# An antibody Fv against a Ruminococcus helix-turn-helix protein

Our target is a helix-turn-helix domain-containing protein from Ruminococcus, or possibly one domain of it. The site is mostly helical, with hydrophobic and aromatic side chains lying among charged groups and short loops.

Here is the target: MGYRIKSRFIYGQIGQRLKQLRNQKGVSQKVVADYLGVDRSTYTNYEMGTSTMTYVTILMLARYFSVDFNTLLCYDLQTPN

And here is the starting antibody: VH: DVQLQESGPSLVKPSQTLSLTCSVTGDSITRDPWSWIRKFPGNRLEYMGYVDYSGKTYYNPSLKSRISITRDTSKNQYYLDLNSVTTEDTATYYCANAFLPYWGQGTLVTVSA VL: DIVLTQSPATLSVTPGNSVSLSCRASQSVIFYLHWYQQKSHESPRLLIKFVSIRVSGIPSRFSGSGSGTDFTLSINSVETEDFGMYFCQQDNNKPFTFGGGTKLEIK

Here is the predicted structure of the unmutated complex.
């Protein structure tokens, strides 16, 4: 891997995490989009990792799903045995 | 879509417990935090607390030992109990969703001898 | 506790003119600042969340701005239906608090 993490990789990881959190909460993409004040297709693109999110949008989602920044933005590594 | 309706007594005597119910239709209360907010005479609003989707509660410290917020997920209702009320607890009480713009119509509770 | 100070307490305006309502926090609330409208005999209605995000169905003449400690609700070309009370609310720090309100009334 080169010196720089590609934005597609970062958004893909965040998108997977958003989908997991939304499924755990049991709500549709439209419900989350309404909370954010965006249309449903915009939120769908966040979950797919094909659109960028502003810092404010990320903070709103952390509040909505009741998780901290690290949970939303980072892969949670288990300590190996 | 989502509707909230407060119910309970409009008159409570000092030292008694004020008990209110919020009935929610159009969504499951297990998905969002649900709040109680009150408006005193003179237009002052106070955030009383919430119960979140996991059942964890937050209470305003000014009410800490007197307030309890509970829910019954089978009835899709959540509740406010405020113990040991005084005339200073006279207010309009609202139930509300913490993340979406859904509020009940409010219910005036008067605390009077 | 974070105190939200709204000014002015009362704002008289002729319909068609524009106004700005101020909310000042005693310490930073970052962008966890929301605006509510309450008309006579109605429940509060959320207008703007997170400083500047209009709730679905709120007219575009309402807008919010600011950050940190200083926040503004702007109403461009006030309509007769806009008269009532306006409250700011913060949920950055517990306890969550409301401002004292600004009454918008006809001049």

Numbering is sequential along each chain. Structures and outcomes alike are computed rather than measured, with each variant's effect inferred from its predicted interface.

## The aromatic patch and the charged edge

We begin with heavy-chain Phe99 to Asp, plus light-chain Phe31 to Leu and Ile53 to Glu. This variant is annotated as strongly affinity-lowering in the prediction. Heavy-chain Phe99, in CDR-H3, normally rests against target Tyr35, Arg63 and Tyr64, while the light-chain pair covers target Val56, Leu59 and Met60. Carboxylates probably suit these surfaces poorly, though the variant has no reliable pose to inspect.

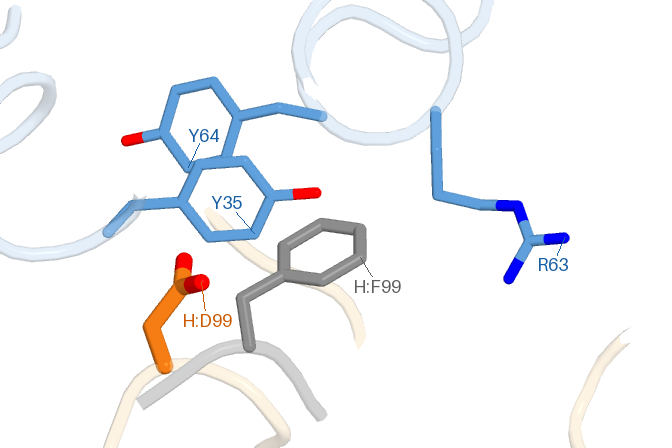
Heavy-chain Phe99 to Asp, overlaid on the earlier pose, with the old side chain gray, the new one orange, and target Tyr35, Arg63 and Tyr64 blue. Each close-up shows one of several predicted models, with close polar atoms joined by dashes; the text counts only contacts that most of the models share.

Next come heavy-chain Arg31 to Gly and Asp32 to Pro, with light-chain Tyr32 to Phe. I'd call this a loser for predicted binding. In the parent sequence, our best design so far, these two CDR-H1 residues hydrogen-bond to target Lys25 and Gly26 and form a salt bridge with Lys25. Light-chain Tyr32 leans on target Arg63. The new pose is uncertain, but glycine and proline cannot supply those polar side chains.

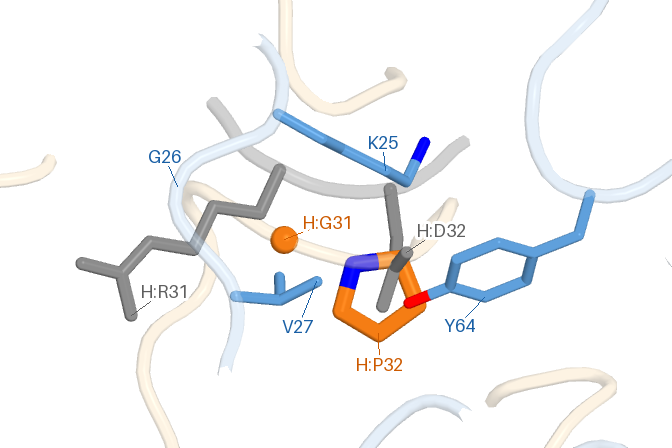
Heavy-chain Arg31 to Gly and Asp32 to Pro beside target Lys25, Gly26 and Val27.

## The surface around target Met60

Now take heavy-chain Leu100 to Met, with light-chain Phe31 to Tyr, Lys49 to Arg and Ile53 to Arg. What this variant does to predicted binding is improve it greatly, and it becomes the parent sequence.

Heavy-chain Met100 reaches target Val31 and Tyr35, where leucine has no stable contact. Light-chain Tyr31 adds target Tyr55. Light-chain Arg49, a framework residue, keeps lysine's hydrogen bond to the target Tyr35 backbone, drops the one to Asp34, and lies against Tyr35 and Met60. In CDR-L2, Arg53 still covers target Met60 while bonding to Thr54, Thr57 and the Leu36 backbone. Arginine plausibly fits because its stem can pack while its tip donates hydrogen bonds, but the four mutations share the credit.

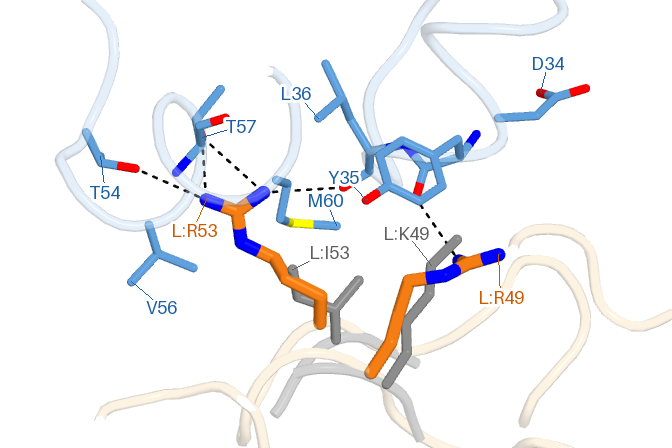
Light-chain Ile53 to Arg and Lys49 to Arg near target Tyr35, Leu36, Thr54, Thr57 and Met60.

Heavy-chain Arg31 to Ser and Ala98 to Met, with light-chain Tyr31 to Phe and Arg49 to Lys, are predicted to render the binder far less potent. No dependable pose emerges. Losing light-chain Arg49's packing against target Tyr35 and Met60 could contribute, but I can't separate that from the other changes.

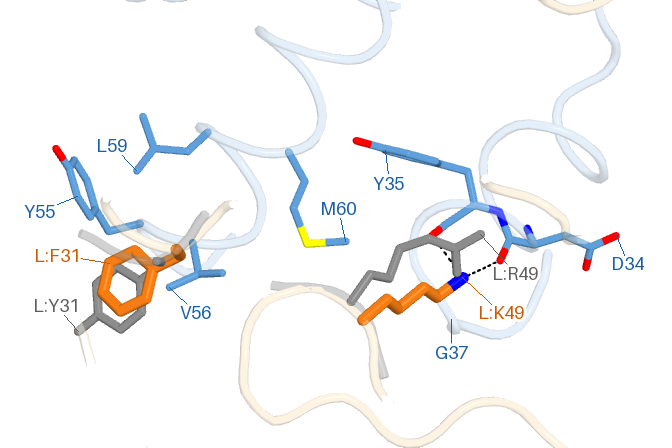
Light-chain Tyr31 to Phe and Arg49 to Lys near target Tyr35, Tyr55 and Met60.

The variant with light-chain Phe50 to Ile, Arg53 to Trp and Asp91 to Trp is annotated as sharply lowering predicted affinity. In the parent sequence, Phe50 covers target Val56 and Met60, and Asp91 in CDR-L3 pairs with target Arg63. The variant cannot be placed confidently; the tryptophans presumably sacrifice that salt bridge and the hydrogen bonds of light-chain Arg53.

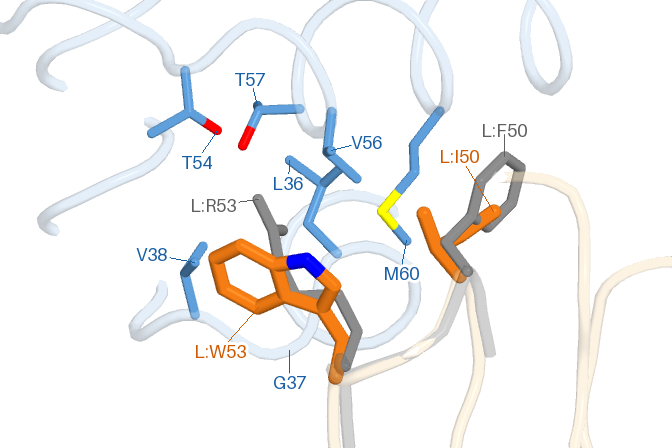
Light-chain Arg53 to Trp and Phe50 to Ile, overlaid on the earlier pose near target Thr54, Thr57 and Met60.

Consider heavy-chain Phe99 to Leu, with light-chain Ile30 to Val, Tyr31 to Val and Phe50 to Tyr. I'd call it a big loser for modelled binding. Heavy-chain Leu99 no longer reaches target Arg63. Light-chain Val30 and Val31 let go of target Tyr55, and Val31 only grazes Val56 and Leu59, while light-chain Tyr50 keeps the old contacts. The smaller side chains seem to leave the interface underfilled.

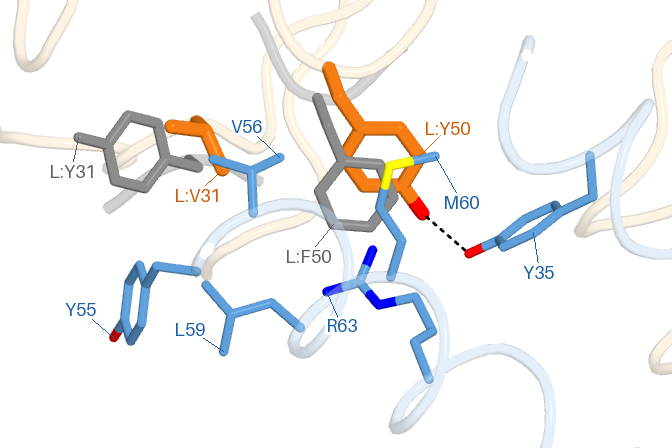
Light-chain Phe50 to Tyr and Tyr31 to Val near target Val56, Leu59 and Met60.

## Target Arg63 and its neighbors

Here we have heavy-chain Asp32 to Leu, with light-chain Tyr32 to Glu, Arg49 to Gln and Asp91 to Leu. What this does to computed binding is reduce it severely. The pose is unresolved, but the acids that pair with target Lys25 and Arg63 are both gone, and the new glutamate apparently cannot compensate.

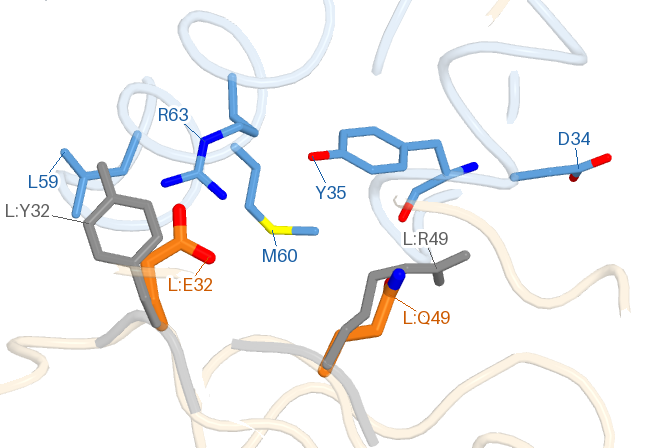
Light-chain Tyr32 to Glu and Arg49 to Gln, overlaid on the earlier pose near target Tyr35 and Arg63.

Heavy-chain Arg31 to Tyr and Tyr53 to Leu, with light-chain Tyr32 to Arg and Arg54 to Lys, are expected to leave the binder much less potent. Light-chain position 32 sits against target Arg63, so an arginine there might be repelled. Without a trustworthy pose, that remains a guess.

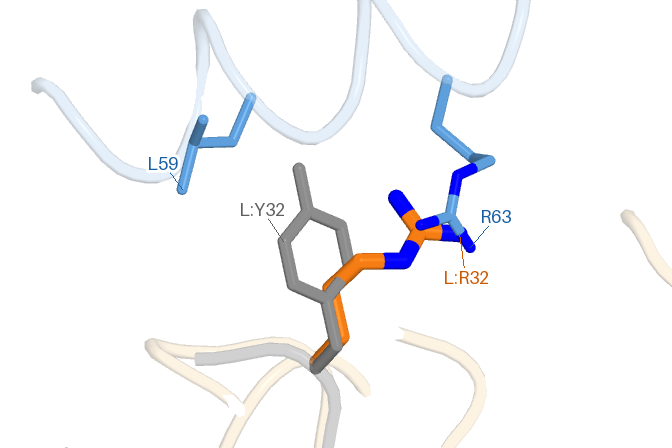
Light-chain Tyr32 to Arg, overlaid on the earlier pose beside target Leu59 and Arg63.

The variant with light-chain Tyr31 to Phe, Tyr32 to Trp and Phe50 to Val is annotated as affinity-enhancing in the prediction, and we carry it forward. Trp32, in CDR-L1, spans target Leu59, Met60 and Arg63, where tyrosine meets only Arg63. Meanwhile Phe31 gives up target Tyr55, and Val50 retains only target Met60. The broader indole may outweigh those losses, perhaps helped by a smaller neighbor.

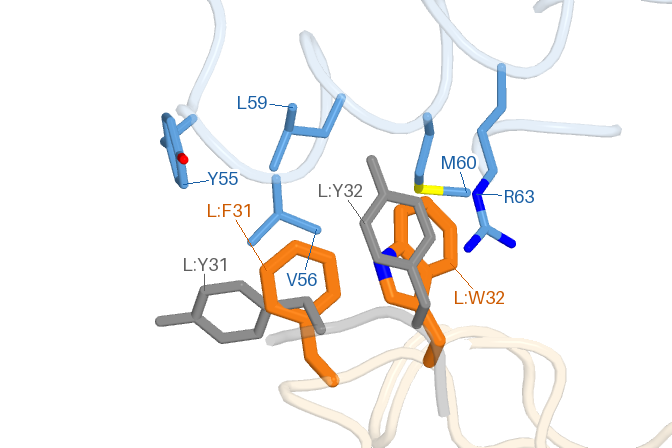
Light-chain Tyr31 to Phe and Tyr32 to Trp near target Tyr55, Leu59, Met60 and Arg63.

Then come heavy-chain Tyr53 to Leu and light-chain Val50 to Ile and Asn92 to Gln. I'd call this a loser for predicted binding. Heavy-chain Leu53 only brushes target Ser66, where tyrosine sits snugly, and light-chain position 92 stays marginal. Light-chain Ile50 still meets target Met60, but nearby Trp32 loses that contact and Arg53 loses its bond to target Thr54. The extra carbon may nudge these light-chain neighbors aside.

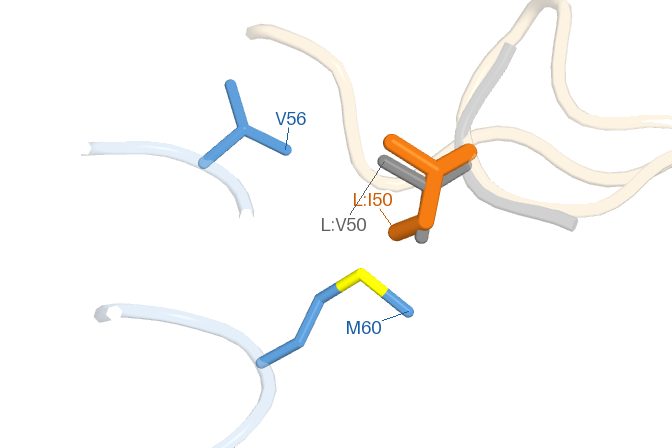
Light-chain Val50 to Ile beside target Val56 and Met60.

## The heavy-chain loops and the light-chain arginines

Take heavy-chain Arg31 to His and Asp32 to Tyr, with light-chain Arg54 to Ile. The effect on modelled binding is a steep reduction. Heavy-chain His31 preserves the hydrogen bonds to target Lys25, and light-chain position 54 skims target Gly37 either way. Heavy-chain Tyr32, however, trades the Lys25 salt bridge for glancing contacts, making it the likeliest cause.

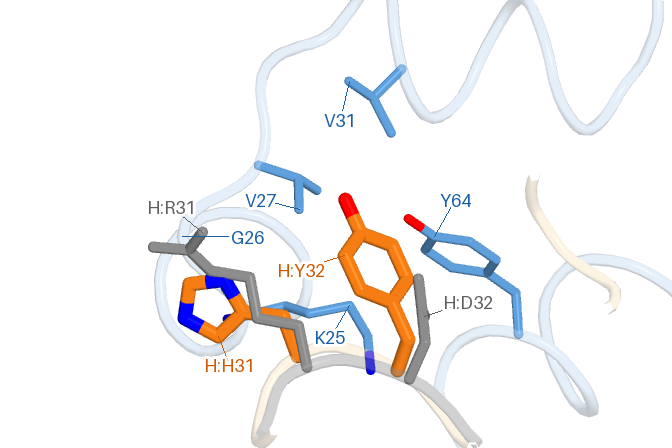
Heavy-chain Arg31 to His and Asp32 to Tyr near target Lys25, Val27 and Tyr64.

Heavy-chain Asp32 to Asn and Phe99 to Tyr, with light-chain Arg53 to Glu, may render the binder far less potent, according to the prediction. No convincing pose appears. Asparagine lacks the charge to pair with target Lys25, and glutamate cannot donate a hydrogen bond to the target Leu36 backbone, so either could contribute.

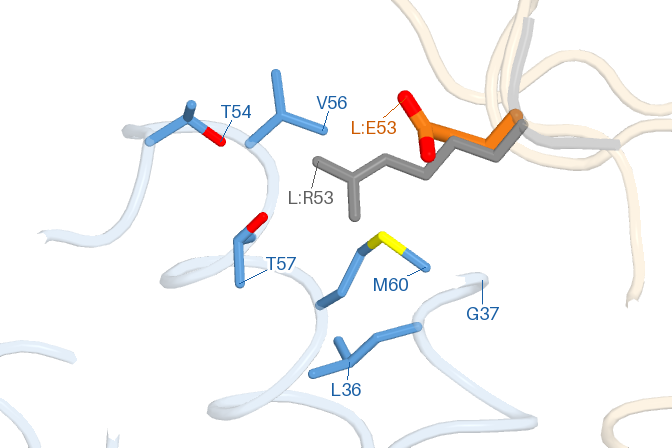
Light-chain Arg53 to Glu, overlaid on the earlier pose near target Leu36, Thr54 and Thr57.

The variant with heavy-chain Tyr53 to Ser and Ala98 to Tyr, plus light-chain Phe96 to Tyr, is annotated as enhancing predicted affinity and becomes the parent sequence. In CDR-H2, Ser53 releases target Ser66. Heavy-chain Tyr98 gains a faint touch on target Arg63, and light-chain position 96 has no lasting target contact before or after. These contacts don't explain the gain.

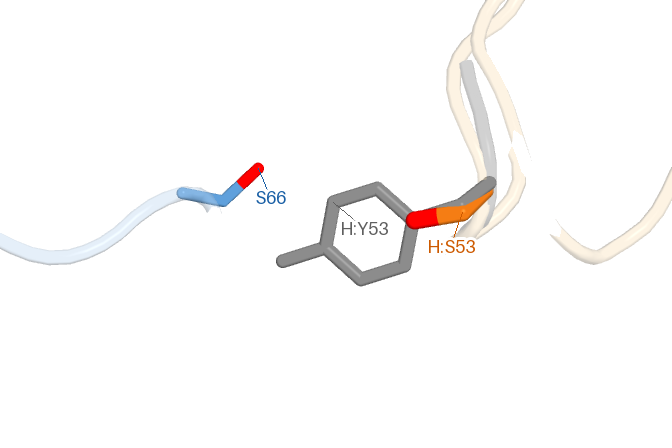
Heavy-chain Tyr53 to Ser beside target Ser66.

Now for heavy-chain Met100 to Leu, with light-chain Phe31 to Tyr and Arg49 to Ile. I'd call this a loser for computed binding, by a wide margin. Its pose is unclear. Light-chain Tyr31 appears in an earlier parent sequence, so I suspect the other mutations. They remove the methionine lying on target Val31 and Tyr35, and the arginine bonding to the target backbone at Asp34 and Tyr35.

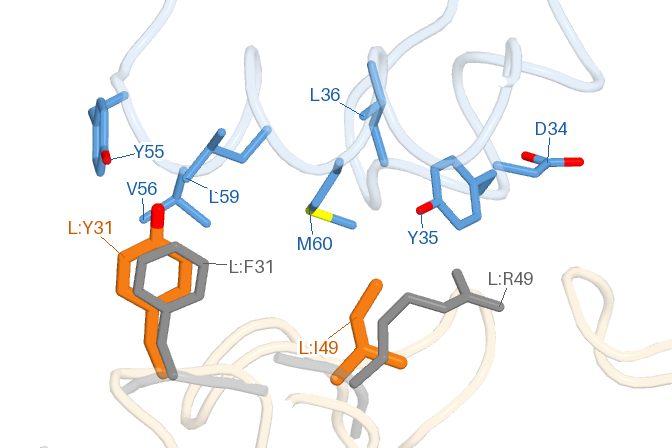
Light-chain Arg49 to Ile and Phe31 to Tyr, overlaid on the earlier pose near target Asp34, Tyr35 and Tyr55.

What heavy-chain Asp32 to Gly and Phe99 to His, with light-chain Arg53 to His, do to predicted binding is reduce it drastically. We get no reliable structure. Glycine cannot form the salt bridge to target Lys25, and histidine is more polar than phenylalanine and shorter than arginine, so all three contacts plausibly suffer.

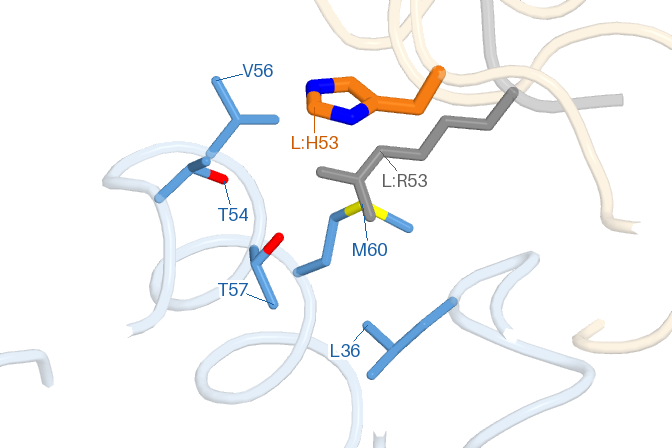
Light-chain Arg53 to His near target Leu36, Thr54, Thr57 and Met60.

Heavy-chain Asp32 to Tyr, with light-chain Ser56 to Gly and Asn92 to Gln, is expected to render the binder less potent. The tyrosine now lies against target Lys25 and Tyr64 and hydrogen-bonds to Tyr64, but the salt bridge is gone. Heavy-chain Met100 also loses target Tyr35, and light-chain positions 49 and 56 lose target Asp34. The ring's new contacts apparently fall short of replacing all this.

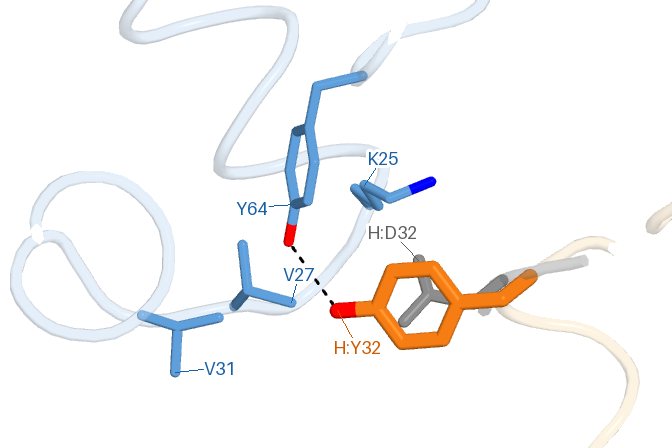
Heavy-chain Asp32 to Tyr beside target Lys25 and Tyr64.

## The whole interface

The best design is the variant that introduces heavy-chain Ser53 and Tyr98 and light-chain Tyr96. It inherits heavy-chain Met100 and light-chain Trp32, Arg49, Val50 and Arg53. Its interface is confidently modelled, and its predicted binding is far better than the starting antibody's.

Here is its sequence: VH: DVQLQESGPSLVKPSQTLSLTCSVTGDSITRDPWSWIRKFPGNRLEYMGYVDSSGKTYYNPSLKSRISITRDTSKNQYYLDLNSVTTEDTATYYCANYFMPYWGQGTLVTVSA VL: DIVLTQSPATLSVTPGNSVSLSCRASQSVIFWLHWYQQKSHESPRLLIRVVSRRVSGIPSRFSGSGSGTDFTLSINSVETEDFGMYFCQQDNNKPYTFGGGTKLEIK

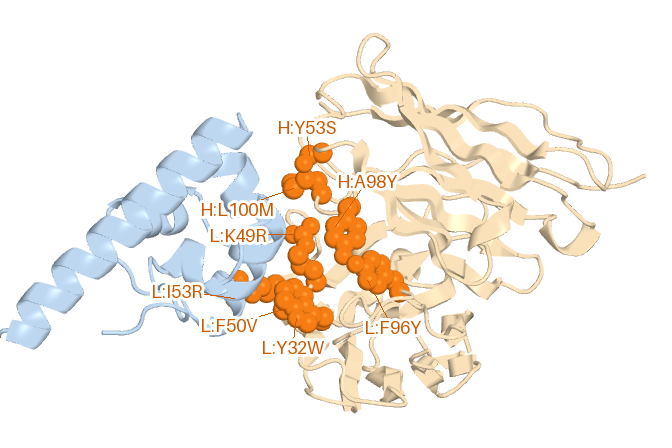
The final complex, with the target pale blue, the binder pale orange, and side chains that differ from the start as orange spheres.

So what does this target want? Because the mutations come in groups, each preference is an inference. The predictions favor a hydrophobic center, with heavy-chain Phe99 and Met100 around target Tyr35, an aromatic ring at light-chain 31 over target Val56 and Leu59, and broad light-chain Trp32 beside compact Val50 at target Met60.

Around that center, they favor arginines at light-chain 49 and 53, which both pack and hydrogen-bond to the target backbone. They also favor aspartates at heavy-chain 32 and light-chain 91, facing target Lys25 and Arg63 respectively. They disfavor variants that neutralize those acids, replace those arginines or heavy-chain Phe99, or put small or charged side chains where the light-chain rings at 31 and 32 meet the target.